Interviewer: The target is a DUF3006 domain-containing protein from Bacillaceae, or possibly one domain of it: MNKYTVDRFEGNLVILLKKGDESIQKELSKEYFPDELQEGDIVRKYTKNGNFRYEVLAEETKNRKTTADNLLEKIKRKNNTEEGD

The starting design is a 71-residue minibinder: SSLSPKERSLLAHKLFKKILKILFKDDGGVVDGIDPSDFSSATIERLLEAIAESNNEDVQQAFAEMEALDQ

Co-folded model of the target and the binder:
């Protein structure tokens, strides 16, 4: 729903990419996120007591990491099958 | 030319999107489930480093074209 990817950190700021449109980058203070936030985490925006917060979607984060690992393997296989010595 | 962190992230994602289509043009199933916004720029850059080792001429041309535009 309101999902984002943690792109990078800039000092106290977390930079998020909007799902479906990576050209939209949101900048938010780390205070709105869990303490152990990492680059590449998938997060969801939610409301608690009228304030917005973010939580890590652990299963989606793992799935995207698996997707990236699988892509890397496919790239390496593509490179080997096109080996031109 | 120097790029801001925002511009570097945008460029990395744009190049990744283009090059995946080139590298896997005969296997669209690989690309169909891939949303570049699901990956951080650091992840994208690591994938691009692996792609840059390709002997695929169309891939190398895409890298060269992007480097020329960045200059």
């Amino acid at each position: 729903m309101n999902k984002y990817t943690v792109d990078r950190f800039e000092g106290n700021l977390v930079i998020l990419l909007k799902k479906g449109d990576e050209s939209i980058q949101k900048e938010l203070s780390k205070e709105y996120f869990p303490d152990e936030l990492q680059e590449g985490d998938i997060v969801r925006k939610y409301t608690k007591n009228g304030n917005f917060r973010y939580e890590v979607l652990a299963e989606e984060t793992k799935n995207r990491k698996t997707t990236a690992d699988n892509l890397l393997e496919k790239i390496k296989r593509k490179n080997n099958t096109e080996e031109g010595d | 030319s120097s790029l801001s962190p925002k511009e570097r992230s945008l460029l990395a994602h744009k190049l990744f999107k283009k090059i995946l289509k080139i590298l896997f043009k005969d296997d669209g199933g690989v690309v169909d489930g891939i949303d570049p916004s699901d990956f951080s720029s650091a992840t994208i850059e690591r994938l691009l480093e692996a792609i840059a080792e390709s002997n695929n001429e169309d891939v190398q041309q895409a890298f060269a074209e992007m480097e020329a535009l960045d200059q």

Where do they meet?

Designer: The binder's first helix and a long loop lie against target strands and loops around Asp7, Leu17 and Lys19. Its hydrophobic side chains also meet a target helix bearing Leu71, Leu72 and Ile75. All structures and outcomes here are computed, so a prediction, not an assay, decides each ranking. Each design adds one mutation to the parent sequence, the best so far, and replaces it only by ranking better.

Interviewer: What does E53Q do, in the binder's third helix?

Designer: It ranks about the same. Glutamate and glutamine both only graze target Asn79, so the charge seems to matter little.

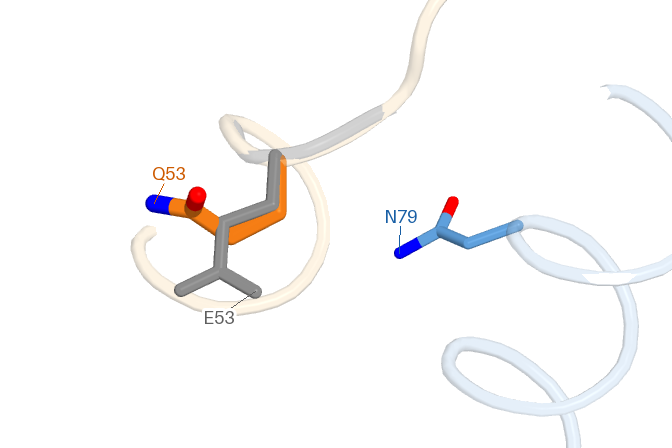
E53Q beside target Asn79, with the old side chain gray, the new one orange and target residues blue. The close-ups each come from a single predicted structure, whose polar contacts are dashed; the text goes by what most predictions agree on, which may be fewer bonds.

Interviewer: And K6W, in the first helix?

Designer: Predicted binding is essentially unchanged. Tryptophan rests against target Gln25 as lysine does, and keeps the hydrogen bond to it, which comes from the binder's backbone.

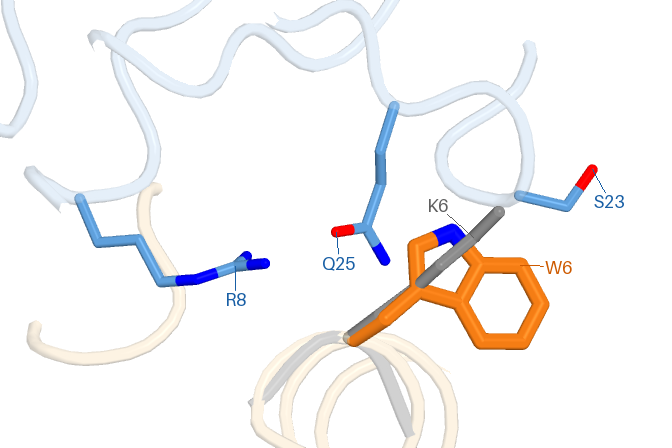
K6W with target Arg8, Ser23 and Gln25.

Interviewer: What about L23Y, further along that helix?

Designer: This design ranks better and becomes the parent sequence. Leucine lies against target Ile75 and Lys78. Tyrosine keeps those contacts and adds hydrogen bonds to Asn79 and the Ile75 backbone. Elsewhere, binder Asp27 gains a salt bridge with target Lys78, while binder Val30 leaves target Lys74. The broad ring may suit the greasy surface of isoleucine and the lysine's stem.

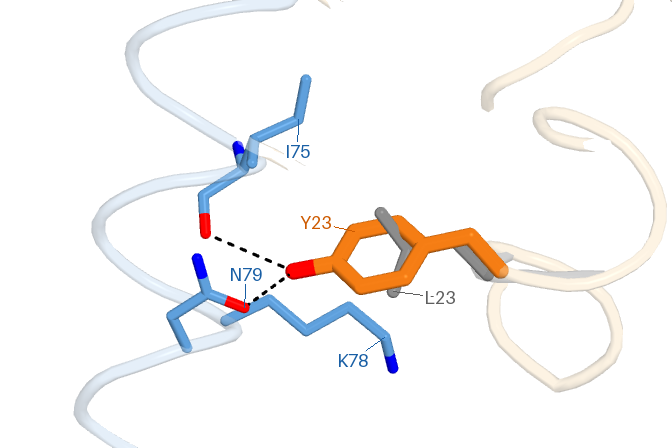
L23Y with target Ile75, Lys78 and Asn79.

Interviewer: How does A50H fare, in the third helix?

Designer: It ranks level with the parent sequence. Histidine reaches target Leu72 and Lys76 and keeps alanine's backbone hydrogen bond to Asn79. There is room for bulk, but no evident reward.

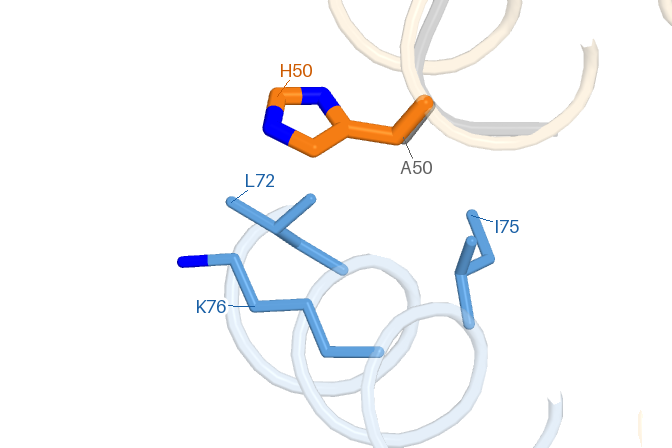
A50H with target Leu72, Ile75 and Lys76.

Interviewer: And S41H, where that helix begins?

Designer: The ranking holds steady. Serine hydrogen-bonds to target Asp7 through both side chain and backbone, whereas histidine uses only its backbone. Binder Arg46 gains a salt bridge with target Asp69, and binder Leu47 loses touch with target Ile75.

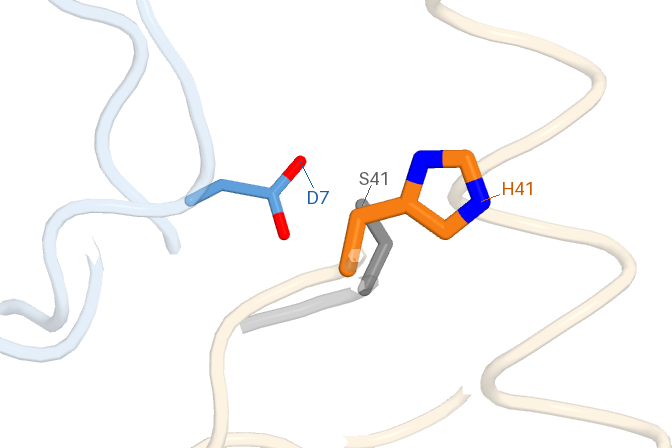
S41H with target Asp7.

Interviewer: What happens with D35N, in the long loop?

Designer: Predicted binding stays much the same. Aspartate forms a salt bridge with target Lys19 but sits near the like-charged Glu22. Neutral asparagine merely brushes Gly20 and Glu22, so losing the attraction and the repulsion together may cancel out.

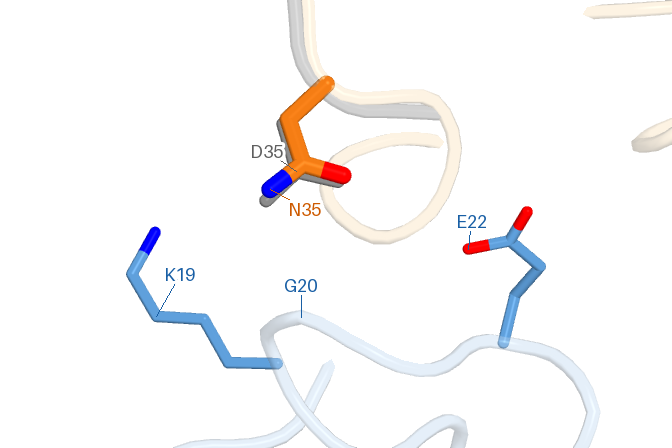
D35N with target Lys19, Gly20 and Glu22.

Interviewer: What about R46P, in the third helix?

Designer: It ranks no differently. Arginine only skims target Asp69 and Leu72, and proline only Leu72, while binder Pro36 settles against target Glu22. Proline often strains a helix, but no cost shows here.

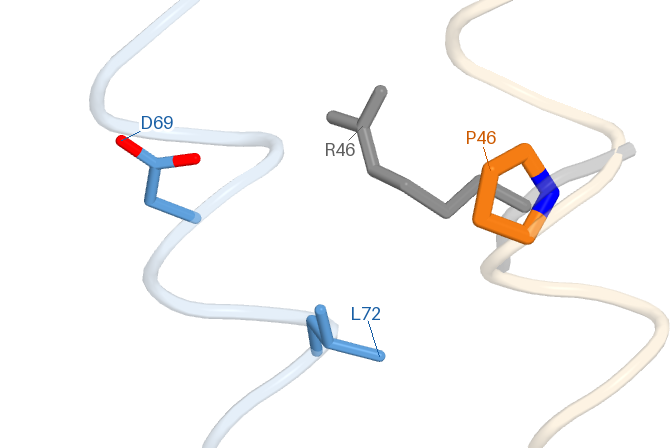
R46P with target Asp69 and Leu72.

Interviewer: And F16I, in the first helix?

Designer: There is no real change in rank. In this parent sequence, phenylalanine makes only glancing contact with target Leu71, so probably little is lost when isoleucine makes no lasting contact. Binder Tyr23 shifts its bond from the target's Ile75 backbone to that of Asn79, and binder Lys6 loses its bond to target Gln25.

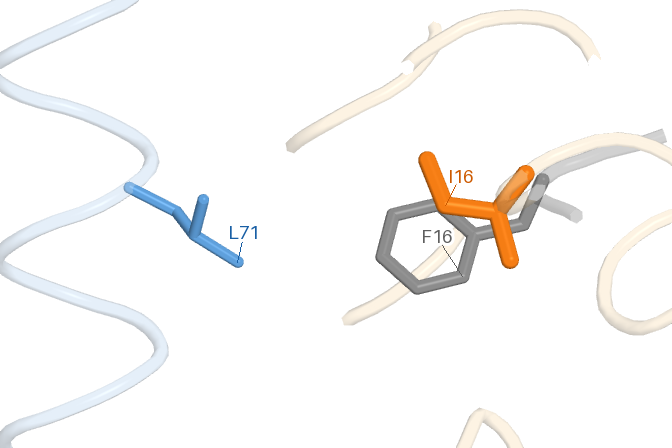
F16I with target Leu71.

Interviewer: What does D27E do, in the loop after that helix?

Designer: It ties with the parent sequence. Both acids form the salt bridge with target Lys78, whose flexible side chain can presumably accommodate either length.

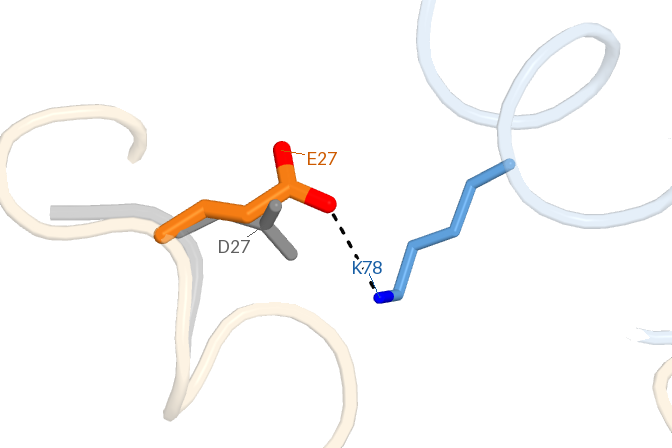
D27E with target Lys78.

Interviewer: And N55M, in the loop beyond the third helix?

Designer: Predicted binding is weaker. Asparagine only grazes target Glu83, methionine finds no stable partner, and binder Val30 regains contact with target Lys74. These contacts don't explain the drop. Asparagine might help shape the binder's own loop.

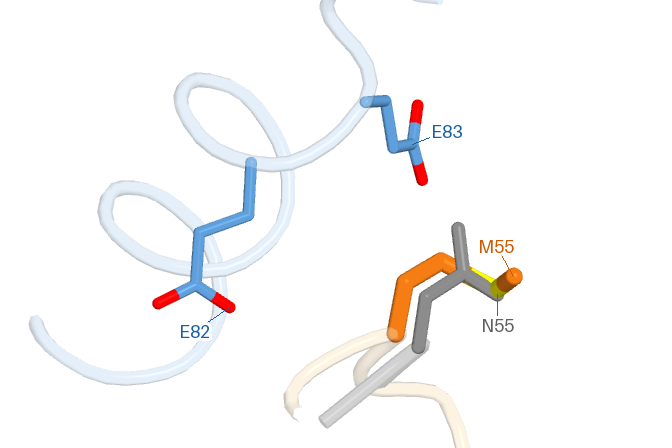
N55M with target Glu82 and Glu83.

Interviewer: How about P36Y, in the long loop?

Designer: That design ranks worse. Proline lightly touches target Glu22, while tyrosine has no consistent contact. Binder Phe39 comes away from target Arg64, and binder Lys6 loses its bond to target Gln25, although binder Leu20 and Phe24 gain contact with target Leu71. Proline's rigidity may hold the loop in position for its neighbors.

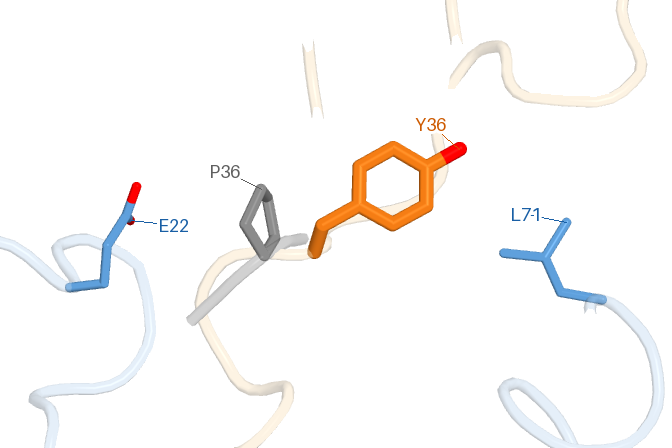
P36Y with target Glu22 and Leu71.

Interviewer: What about A50E, in the third helix?

Designer: The rank is about equal. Glutamate lies along target Leu72, Ile75 and Lys76, and the backbone bond to Asn79 remains. As with histidine, extra contact brings no predicted gain.

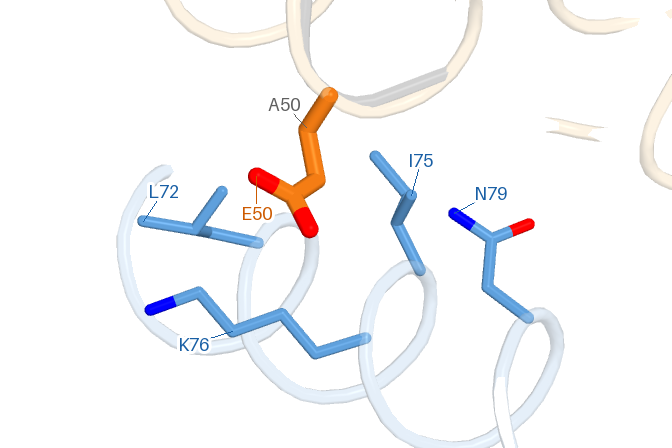
A50E with target Leu72, Ile75, Lys76 and Asn79.

Interviewer: And Y23F, in the first helix?

Designer: Predicted binding is comparable. Phenylalanine keeps the contacts with target Ile75 and Lys78 but loses tyrosine's hydrogen bonds. This suggests that the aromatic ring, more than the hydroxyl, accounts for the advantage over leucine. The parent sequence keeps Tyr23.

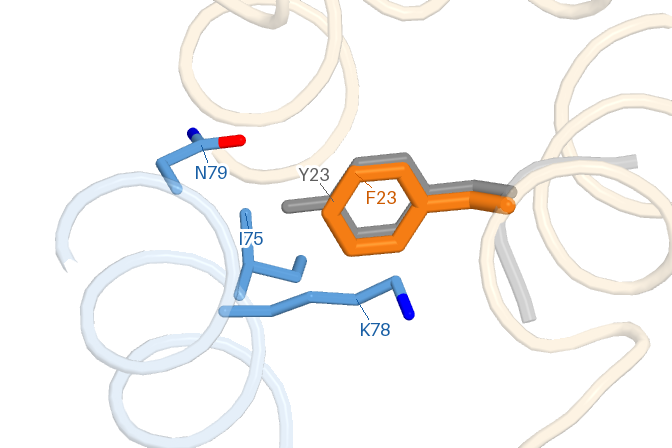
Y23F with target Ile75, Lys78 and Asn79.

Interviewer: What comes of K6V?

Designer: It leaves the ranking where it is. Valine keeps both the contact and the backbone bond with target Gln25. Since lysine, tryptophan and valine all serve, side-chain identity appears unimportant here.

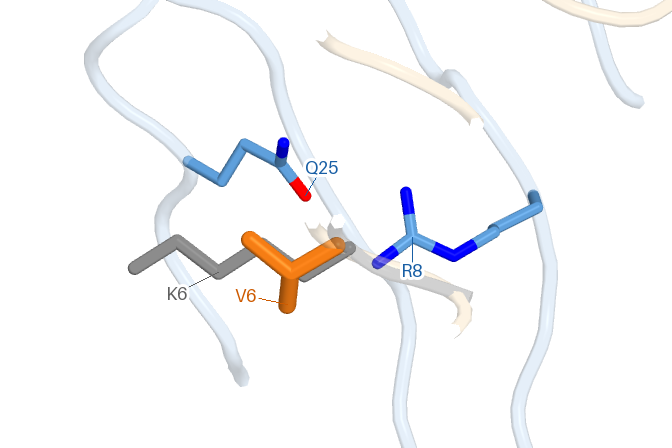
K6V with target Arg8 and Gln25.

Interviewer: And I51M, in the third helix?

Designer: It ranks alongside the parent sequence. Methionine meets target Ile75, as isoleucine does. Binder Phe16, Leu20 and Phe24 close in on target Leu71, while binder Leu47 leaves Ile75. The hydrophobic contacts rearrange without apparent benefit.

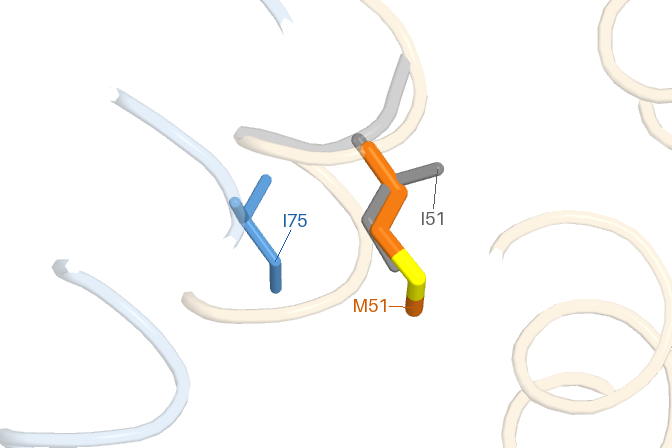
I51M with target Ile75.

Interviewer: What does E53Q do now that the parent sequence carries Tyr23?

Designer: Again the ranking is unmoved. Either side chain remains at the fringe, scarcely reaching target Asn79.

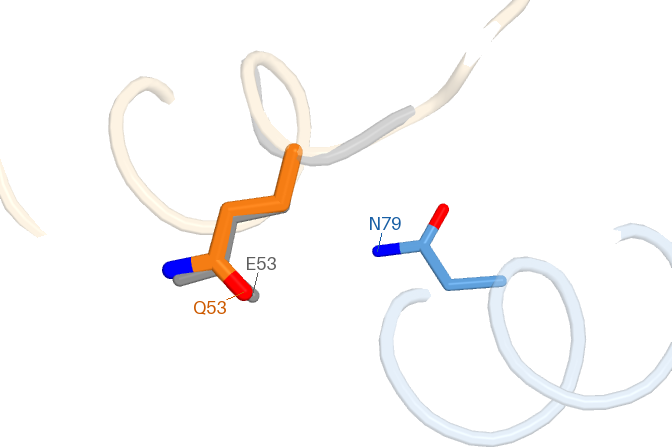
E53Q with target Asn79.

Interviewer: How does H13N fare, in the first helix?

Designer: It ranks worse. Histidine lies against target Leu17 and Glu22, and the smaller asparagine keeps only Glu22. Binder Lys6, Asp27 and Ser37 also lose their respective links to target Gln25, Lys78 and Gly20, though binder Ser9 gains a bond to Gln25 and Pro36 a contact with Glu22. The ring's reach to the hydrophobic Leu17 probably helps seat this helix.

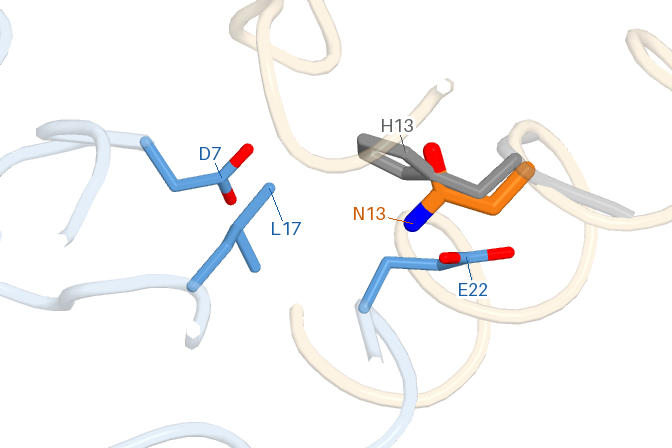
H13N with target Asp7, Leu17 and Glu22.

Interviewer: And S41A, at the start of the third helix?

Designer: Predicted binding hardly changes. Alanine loses serine's side-chain bond to target Asp7 but keeps the backbone one. Together with the histidine result, this suggests the hydroxyl is dispensable.

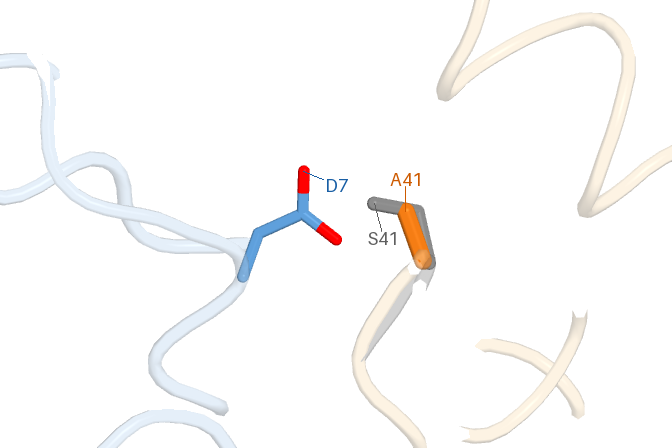
S41A with target Asp7.

Interviewer: What about I51L, in the same helix?

Designer: Predicted binding is stronger, and this becomes the parent sequence. Leucine meets target Ile75 as isoleucine does, and binder Phe16 and Leu20 gain contact with target Leu71. Binder Tyr23 leaves Ile75 and bonds to the target's Asn79 backbone instead, while binder Asp27 loses its salt bridge. Methionine also brings those Leu71 contacts without ranking better, so they can't be the whole explanation. Leucine's shape, which suits helices and branches further from the backbone, may simply fit better.

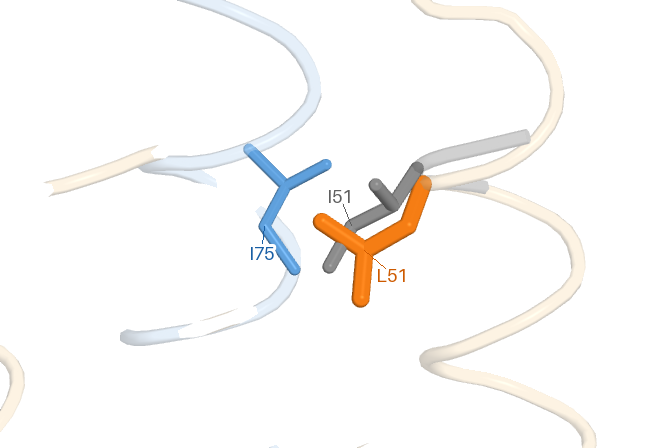
I51L with target Ile75.

Interviewer: Which design is best overall?

Designer: The one carrying L23Y and I51L, which ranks better than the start and has a confidently predicted interface: SSLSPKERSLLAHKLFKKILKIYFKDDGGVVDGIDPSDFSSATIERLLEALAESNNEDVQQAFAEMEALDQ

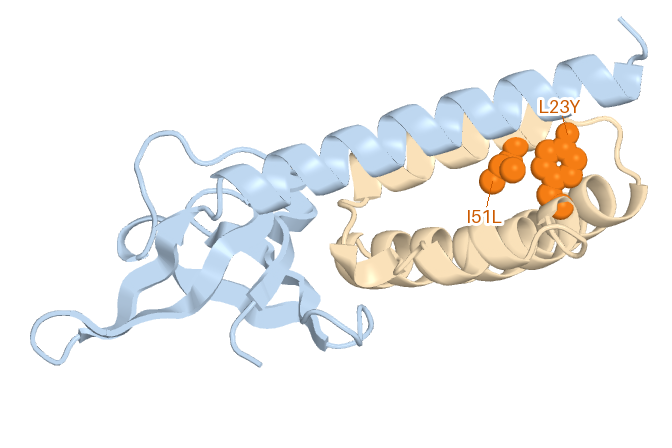
The whole final complex, with the target pale blue, the binder pale orange and the side chains that differ from the start as orange spheres.

Interviewer: So what does this target want from a binder?

Designer: The predictions favor hydrophobic cover along the target helix from Leu71 to Lys78, supplied by binder Phe16, Leu20, Phe24 and Leu47, with Phe39 further along by Arg64. They prefer an aromatic ring at binder position 23, beside target Lys78, and leucine over isoleucine or methionine at 51, against target Ile75.

On the strand side, they favor keeping binder His13 against target Leu17. Binder Ser9 and the backbone at 41 bond to target Asp7, and binder Asp38 pairs with target Lys19 and Arg64, though Ser9 and Asp38 are untested by mutation.

Binder positions 6, 16, 27, 35, 41, 46, 50 and 53 tolerate the substitutions tried, and added contact alone often earns nothing. The changes to avoid, by these predictions, are shrinking His13 to asparagine and replacing the loop residues Pro36 and Asn55 with bulkier tyrosine and methionine, even though those loop positions hardly meet the target.